# A small binder at the edge of the IscA sheet

Let's begin with a phenylalanine. It sits in a strand of our target, the Fe-S cluster assembly iron-binding protein IscA from Nocardioides, and it offers a partner two things: a backbone to hydrogen-bond with and an aromatic ring to lean against.

Here is the target: MLALTDNATEIVNKLTEEVPGISALRIATEPDGESLSVSPAEAAAPDDVVLEQDGATIYVDQPASEFLSDKILDGGVDEEGNIQFALGQQA

And here is our starting binder, 64 residues long: MKKKLKKIKKKEEYFRDENGNEYIIYRYEYYIEDENGNKKLVIKLEIFIITRGGKIYKITFYIQ

Predicted complex (target, then binder):
């Protein structure tokens, strides 16, 4: 199961609180079936896995959910105030 | 050490939601080289959200 760091959950919660109509980040497979994409999302798709951690919500399509089972999402804000996320493999 | 090889812009998308937010998403794919010479794919997403009120958020995602 995908895990979020405390920093990542805080930033997701800030984003969903500040932008009307965004309830989560959605992680999905690209149409080629071989890579991932992420976007802000208003709602889950019908068969999405819904991940909730400390108030932060992530929607994941079925193929991506298997890929993300050993991954961690981390986040931060840079010096200019821009949001940074990194999705990588747990050690 | 890691070494960035070449960034290739692969895709951009634009859309607007029913709340008046505009989204611009740029996708880049490139390889980095580890100490052993192995290539590892990196996906970088730059997401811009422009709200109805004119505030701009920039979100960068790195997927390895």
């Amino acid at each position: 199961m995908l895990a979020l760091t405390d920093n990542a959950t805080e930033i997701v919660n800030k984003l969903t609180e500040e932008v009307p109509g965004i309830s989560a980040l959605r992680i999905a497979t690209e149409p080629d079936g071989e890579s991932l994409s992420v976007s802000p999302a208003e709602a889950a798709a019908p068969d999405d896995v819904v991940l909730e951690q400390d108030g932060a919500t992530i929607y994941v399509d079925q193929p991506a959910s298997e890929f993300l089972s050993d991954k961690i999402l981390d986040g931060g804000v840079d010096e200019e105030g821009n949001i940074q996320f990194a999705l990588g493999q747990q050690a | 050490m890691k070494k960035k090889l070449k960034k290739i812009k692969k895709k951009e998308e634009y859309f607007r939601d029913e709340n008046g937010n505009e989204y611009i998403i740029y996708r880049y794919e490139y390889y980095i080289e580890d100490e052993n010479g192995n290539k590892k794919l990196v996906i970088k997403l730059e997401i811009f959200i422009i709200t109805r009120g004119g505030k701009i958020y920039k979100i960068t995602f790195y997927i390895q």

Every structure and binding effect here is a computer prediction, and none is a laboratory measurement.

That phenylalanine is target F85. The binder's fifth strand pairs with the target's backbone from I83 to L87, while its third and fourth strands cover the stretch around target S35 to P40. We compare each mutant with the best design so far, which we call the template.

## R27H

Carrying R27H, the predicted complex appears far less stable than the template. Binder R27, on the third strand, forms a salt bridge with target E30 and hydrogen bonds to target S35 and the L36 backbone. Histidine is shorter and mostly neutral, so it probably cannot maintain that network. The mutant finds no reliable placement, and we keep arginine.

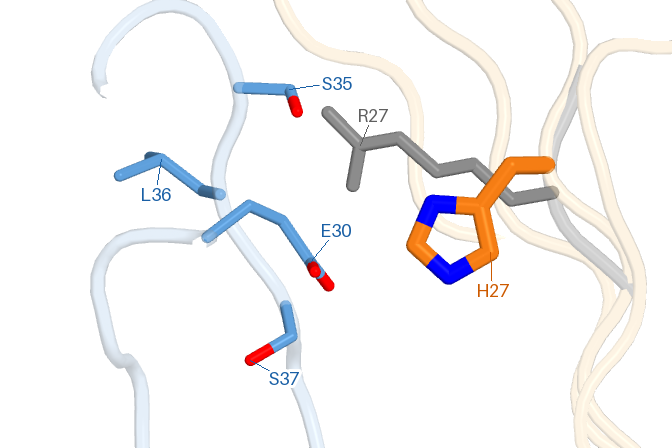
R27H near target E30, S35, L36 and S37, with the old side chain gray, the new one orange and target residues blue. Each close-up shows one of several predicted models, with close polar atoms joined by dashes; the text counts only contacts that most of the models share.

## T60V

The prediction places T60V far below the template, with no dependable binding arrangement. Binder T60, in the fifth strand, makes backbone hydrogen bonds with target I83 and F85. Valine has nearly the same shape and could make those bonds too, so the contacts don't explain the loss. Threonine stays.

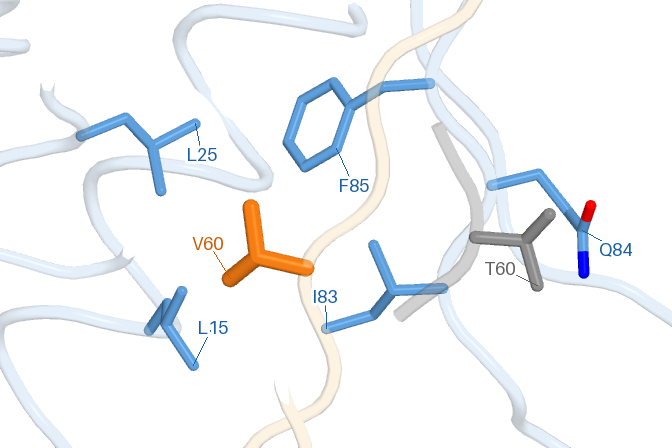
T60V laid onto the template's pose, near target I83, Q84 and F85.

## K58L

K58L, in the same strand, is predicted to strongly disfavor binding. Binder K58 lies against target N82 and pairs its backbone with target I83, whereas the leucine mutant cannot be docked convincingly. Perhaps a branched, greasy side chain is a poor neighbor for that polar asparagine. We keep lysine.

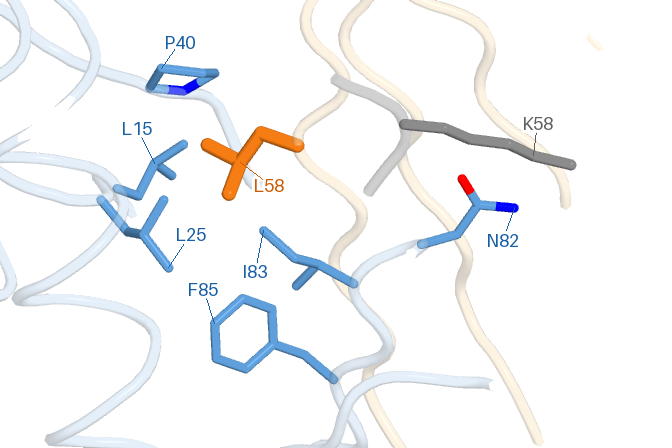
K58L laid onto the template's pose, near target N82, I83 and F85.

## N19Y

Relative to the template, N19Y gives a better predicted binder. In this binder loop, asparagine only grazes target P20, G21 and E42. Tyrosine rests against all three and hydrogen-bonds to E42. A ring to cover the proline and a hydroxyl for the carboxylate plausibly outweigh what slips elsewhere, where binder Y23, I49 and F61 each lose a contact. This mutant becomes the template.

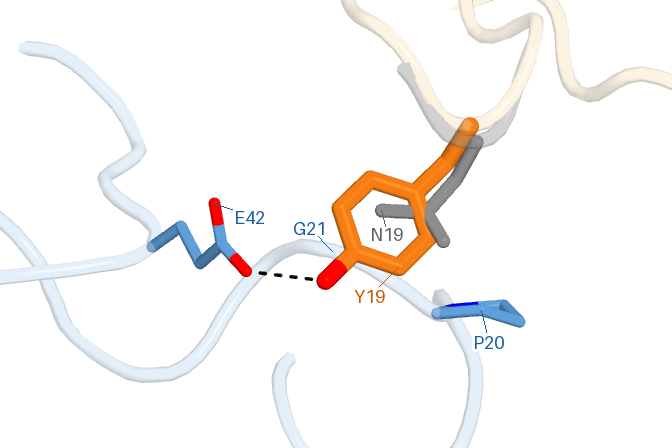
N19Y beside target P20, G21 and E42.

## L45W, Y57H and Q64A

With L45W, Y57H and Q64A together, the modelled grip loosens drastically. In the template, binder L45 rests on target S37 and V38. Binder Y57 touches target L15 and V19 and hydrogen-bonds to target E18, while binder Q64 makes a backbone bond with target L87. The mutant has no trustworthy placement. Tryptophan may crowd the sheet, or histidine may fall short of the helix, but we cannot separate the effects. We drop all three.

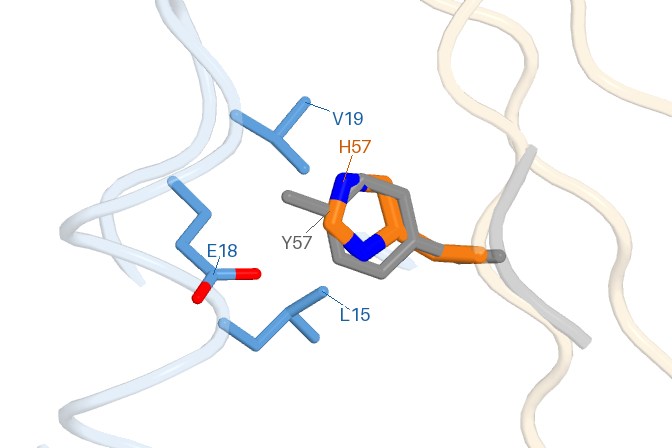
Y57H beside target L15, E18 and V19.

## K11R, L45I and Y62L

Put to the test, K11R, L45I and Y62L together are expected to come out ahead of the template. On the binder's second strand, K11 has by now drifted to the margin of target E30, and arginine restores a salt bridge. Binder I45 keeps leucine's contacts with target S37 and V38. Binder L62 keeps the backbone bonds to target F85 and L87, though binder Q64 loses its own. The salt bridge is a tempting explanation, but no mutant isolates it. All three enter the template.

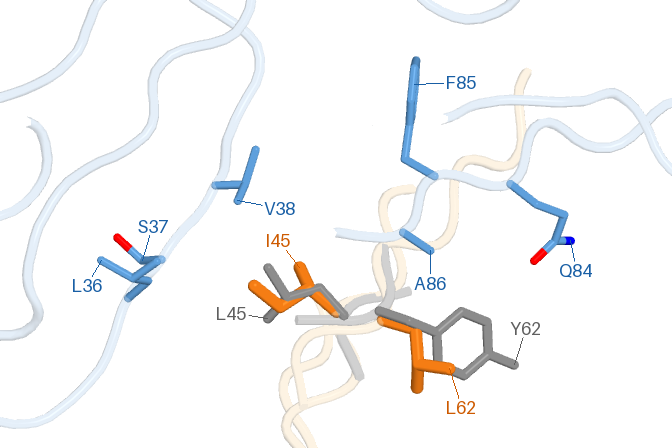
Y62L and L45I near target L36 to V38 and Q84 to A86.

## E18K

With E18K, the computed complex looks about as stable as the template. The binder's own E18, in a loop, sits near the like charge of target E42. Lysine removes that pairing but hardly reaches E42. Presumably the repulsion costs little in a loop, and we leave the glutamate.

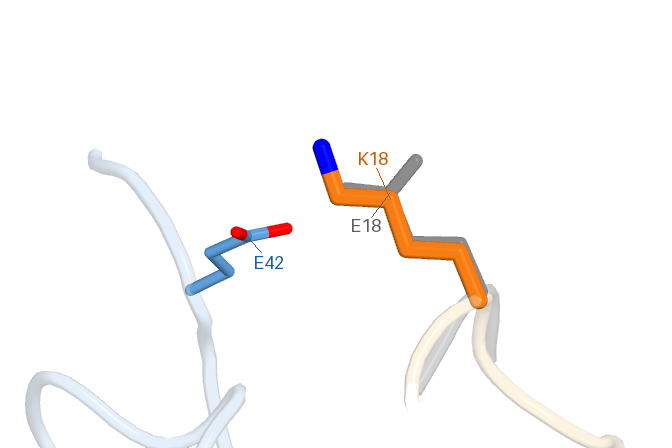
Binder mutation E18K near target E42.

## N21W, Y23W and Y57W

N21W, Y23W and Y57W together rank far below the template in the prediction. Binder N21 hydrogen-bonds to the backbone of target P20, binder Y23 covers target I22 and P40, and binder Y57 meets target L15, E18 and V19. With three tryptophans, no credible complex emerges. Added bulk or lost hydrogen bonds could be responsible, but we cannot blame any one position. The template stands.

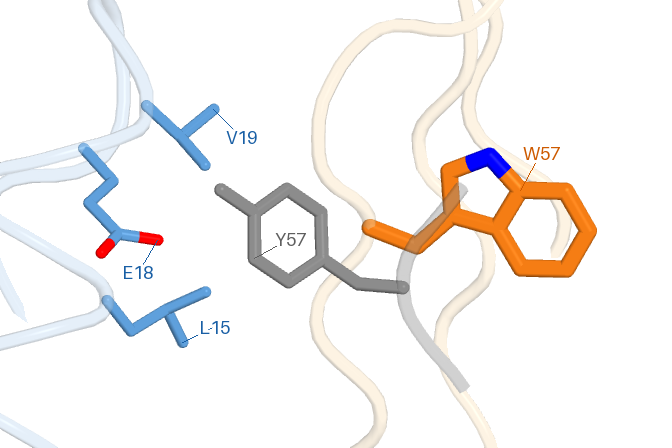
Y57W laid onto the template's pose, near target L15, E18 and V19.

## K58R

K58R has an essentially neutral influence on predicted binding. Like lysine, arginine lies along target N82 and keeps the backbone bond to target I83. One long, charged side chain seems to serve as well as the other, so lysine remains.

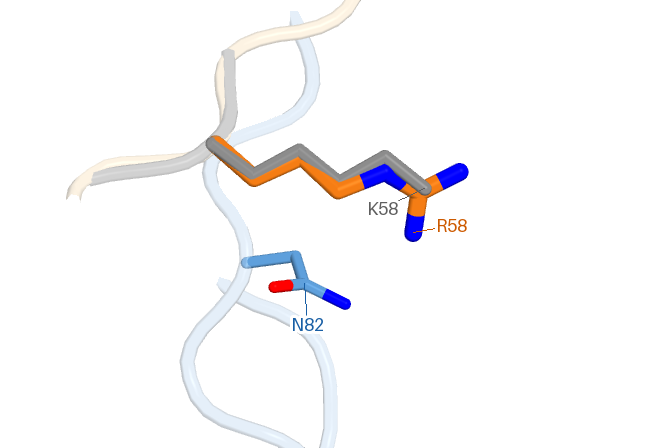
K58R beside target N82.

## I45Q

I45Q makes a roughly equivalent binder in the model. On the fourth strand, glutamine still touches target S37, but trades isoleucine's packing against target V38 for a hydrogen bond to its backbone. Binder I63 picks up V38, and binder Q64 regains its bond to target L87. The exchanges apparently balance, and we keep isoleucine.

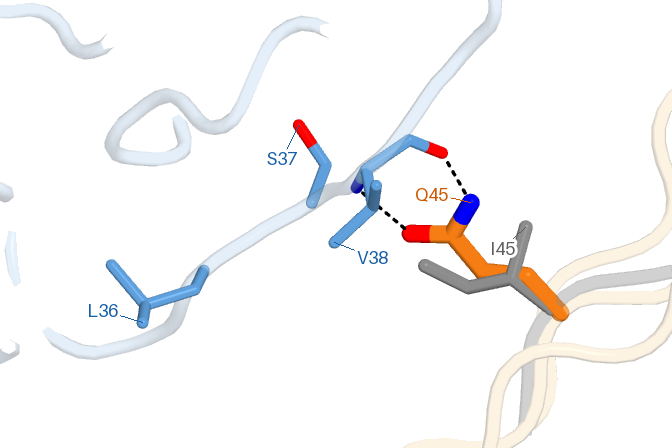
I45Q beside target L36, S37 and V38.

## F61Q

The predicted grip of the F61Q mutant weakens sharply. Binder F61 reaches from the fifth strand into the hydrophobic cluster of target L25, V38 and F85. Glutamine touches target S37 and V38 and hydrogen-bonds to the V38 backbone, but abandons L25 and F85. Binder R11 and R27 also lose contacts with target E30, although binder I47 and I49 gain some packing. A polar amide is probably a poor replacement for a ring here. Phenylalanine stays.

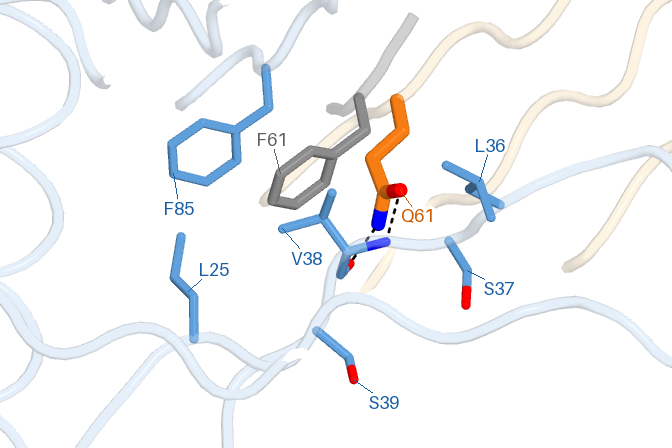
F61Q among target L25, S37, V38 and F85.

## R11A, E29L and I47F

A mutant combining R11A, E29L and I47F should, by prediction, finish far behind the template. Alanine gives up binder R11's salt bridge with target E30. Binder position 29 only brushes target S35 with either residue, and binder position 47 meets target P40 with either. Binder F61 gains target L73. The lost salt bridge is our natural suspect, though the other mutations may contribute. None is kept.

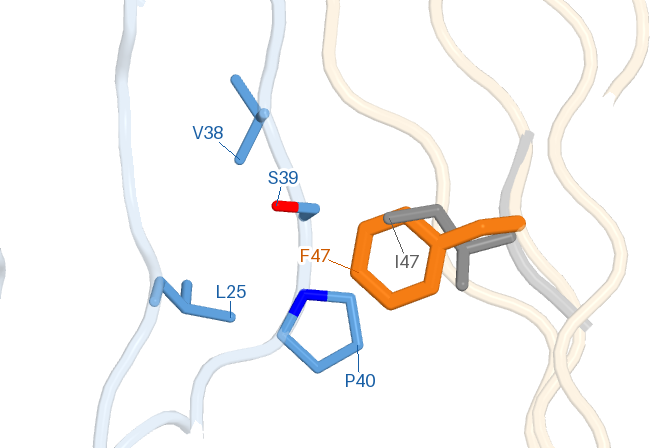
I47F near target V38, S39 and P40.

## Y23W

Carrying Y23W alone, the modelled complex appears more stable than the template. On the third strand, tryptophan covers target I22 and P40 as tyrosine does, and its broader ring may cover them better. The neighbors shift too: binder F61 gains target S39 and P40, binder I47 moves from P40 to S39, and binder I45 and Y57 lose target V38 and L15, respectively.

Notice that the trouble with the triple tryptophan mutant therefore seems to lie in its other mutations, or in the combination. Y23W joins the template.

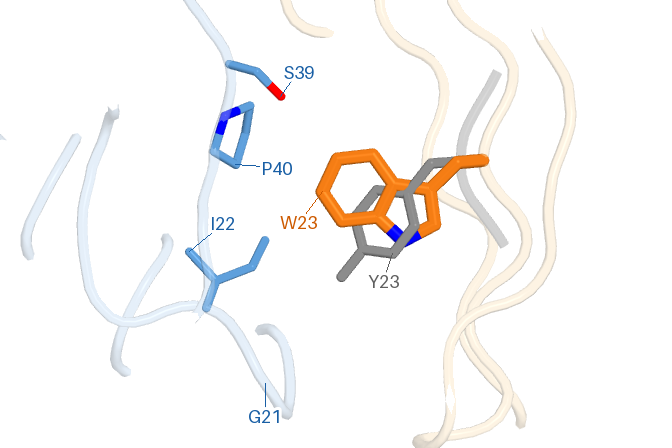
Y23W beside target I22 and P40.

## R27H on the current template

In this background, the calculation puts R27H far below the template. This time we have a structure to inspect. Histidine touches only target S37, and arginine's bonds to target E30, S35 and L36 are gone. Binder I47 and F61 lose contacts as well. That supports our inference that the position needs reach and charge, and arginine stays.

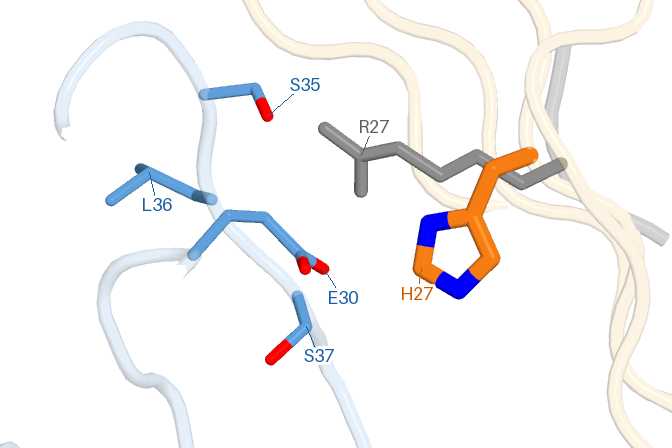
R27H near target E30, S35, L36 and S37.

## K58H

K58H is predicted neither to favor nor to disfavor binding appreciably. Histidine keeps lysine's contacts with target N82 and I83 and adds a hydrogen bond to N82, while binder Y57 regains target L15. Since lysine, arginine and histidine all serve and leucine does not, polarity looks like the common thread. The template keeps lysine.

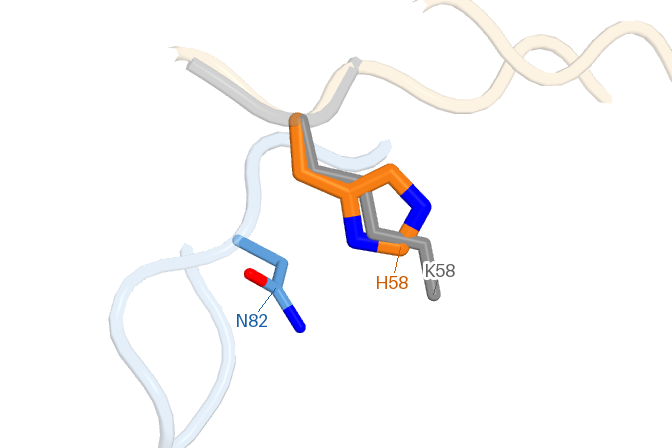
K58H beside target N82.

## I49E

Relative to the template, I49E gives a much poorer predicted binder, with no settled placement. Binder I49, on the fourth strand, only skims target V19, I22 and P40, so lost contacts explain little. Those neighbors are all nonpolar, however, and putting a charge among them is probably costly. We keep isoleucine.

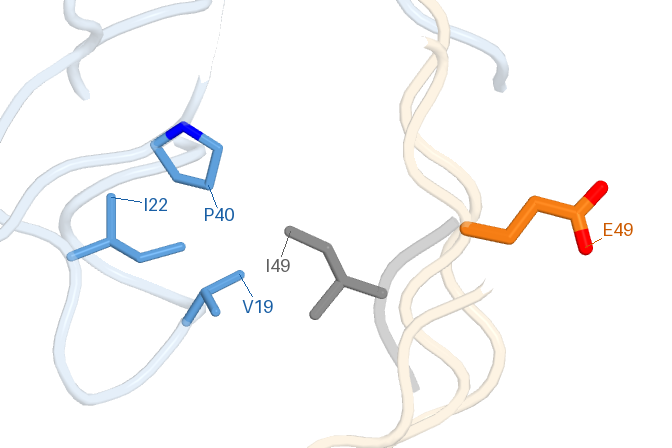
I49E near target V19, I22 and P40.

## F61W

With F61W, the computed hold on the target slackens severely, and no reliable complex forms. Binder F61 now nestles among target L25, V38, S39, P40 and F85. Tryptophan is aromatic too, but may be too large. Taken with glutamine, this suggests a pocket that selects for both size and hydrophobicity. Phenylalanine remains.

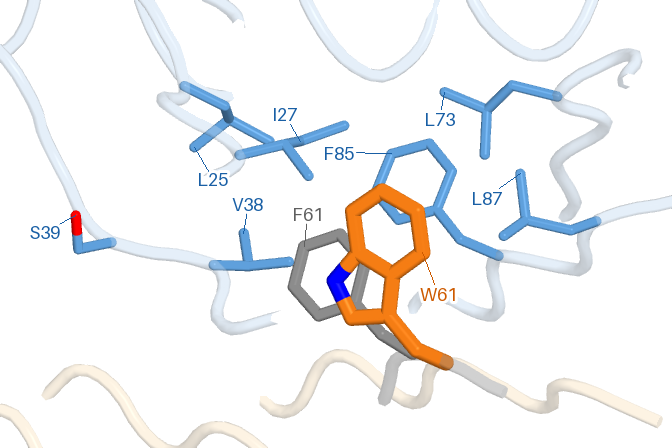
F61W among target L25, V38, S39 and F85.

## I59E

On testing, I59E is expected to fall far behind the template. Binder I59 points from the fifth strand into target L15, I83 and F85, and the glutamate mutant has no convincing position. It would likely have to bury a charge among hydrophobic side chains. Isoleucine stays.

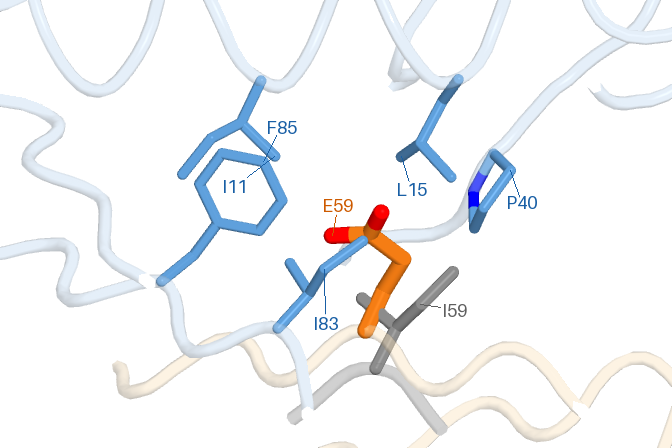
I59E laid onto the template's pose, near target L15, I83 and F85.

## What this target wants

Our best design carries K11R, N19Y, Y23W, L45I and Y62L. It is predicted to bind far better than the start, with a confidently modelled interface.

Here is its sequence: MKKKLKKIKKREEYFRDEYGNEWIIYRYEYYIEDENGNKKLVIKIEIFIITRGGKIYKITFLIQ

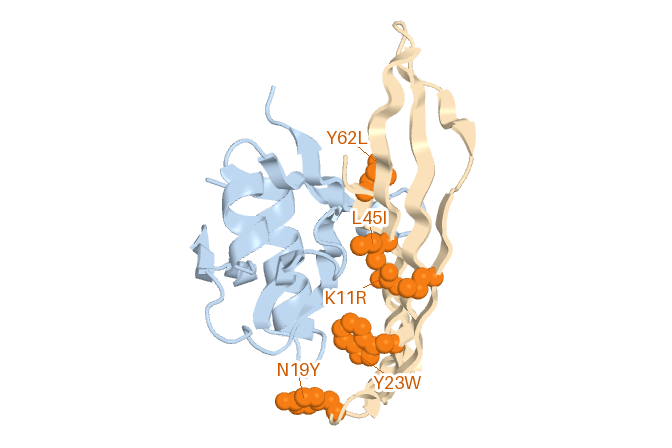
The final complex, with the target pale blue, the binder pale orange and the side chains that differ from the start as orange spheres.

So what do we take home? The predictions favor a binder strand paired with target I83 to L87, with I59 and F61 filling the hydrophobic surface around target F85. They favor arginine at binder position 27 for target E30, S35 and L36, and probably another at 11. Near target P20, I22 and P40, they favor aromatic cover from binder Y19 and W23. Binder positions 18 and 45 allow some freedom, as does 58 among the polar residues tried.

The predictions warn against glutamate at binder positions 49 and 59, glutamine or tryptophan at 61, histidine at 27, leucine at 58 and even valine at 60. Binder Y57 is also prudent to keep, although we only see it replaced alongside other mutations.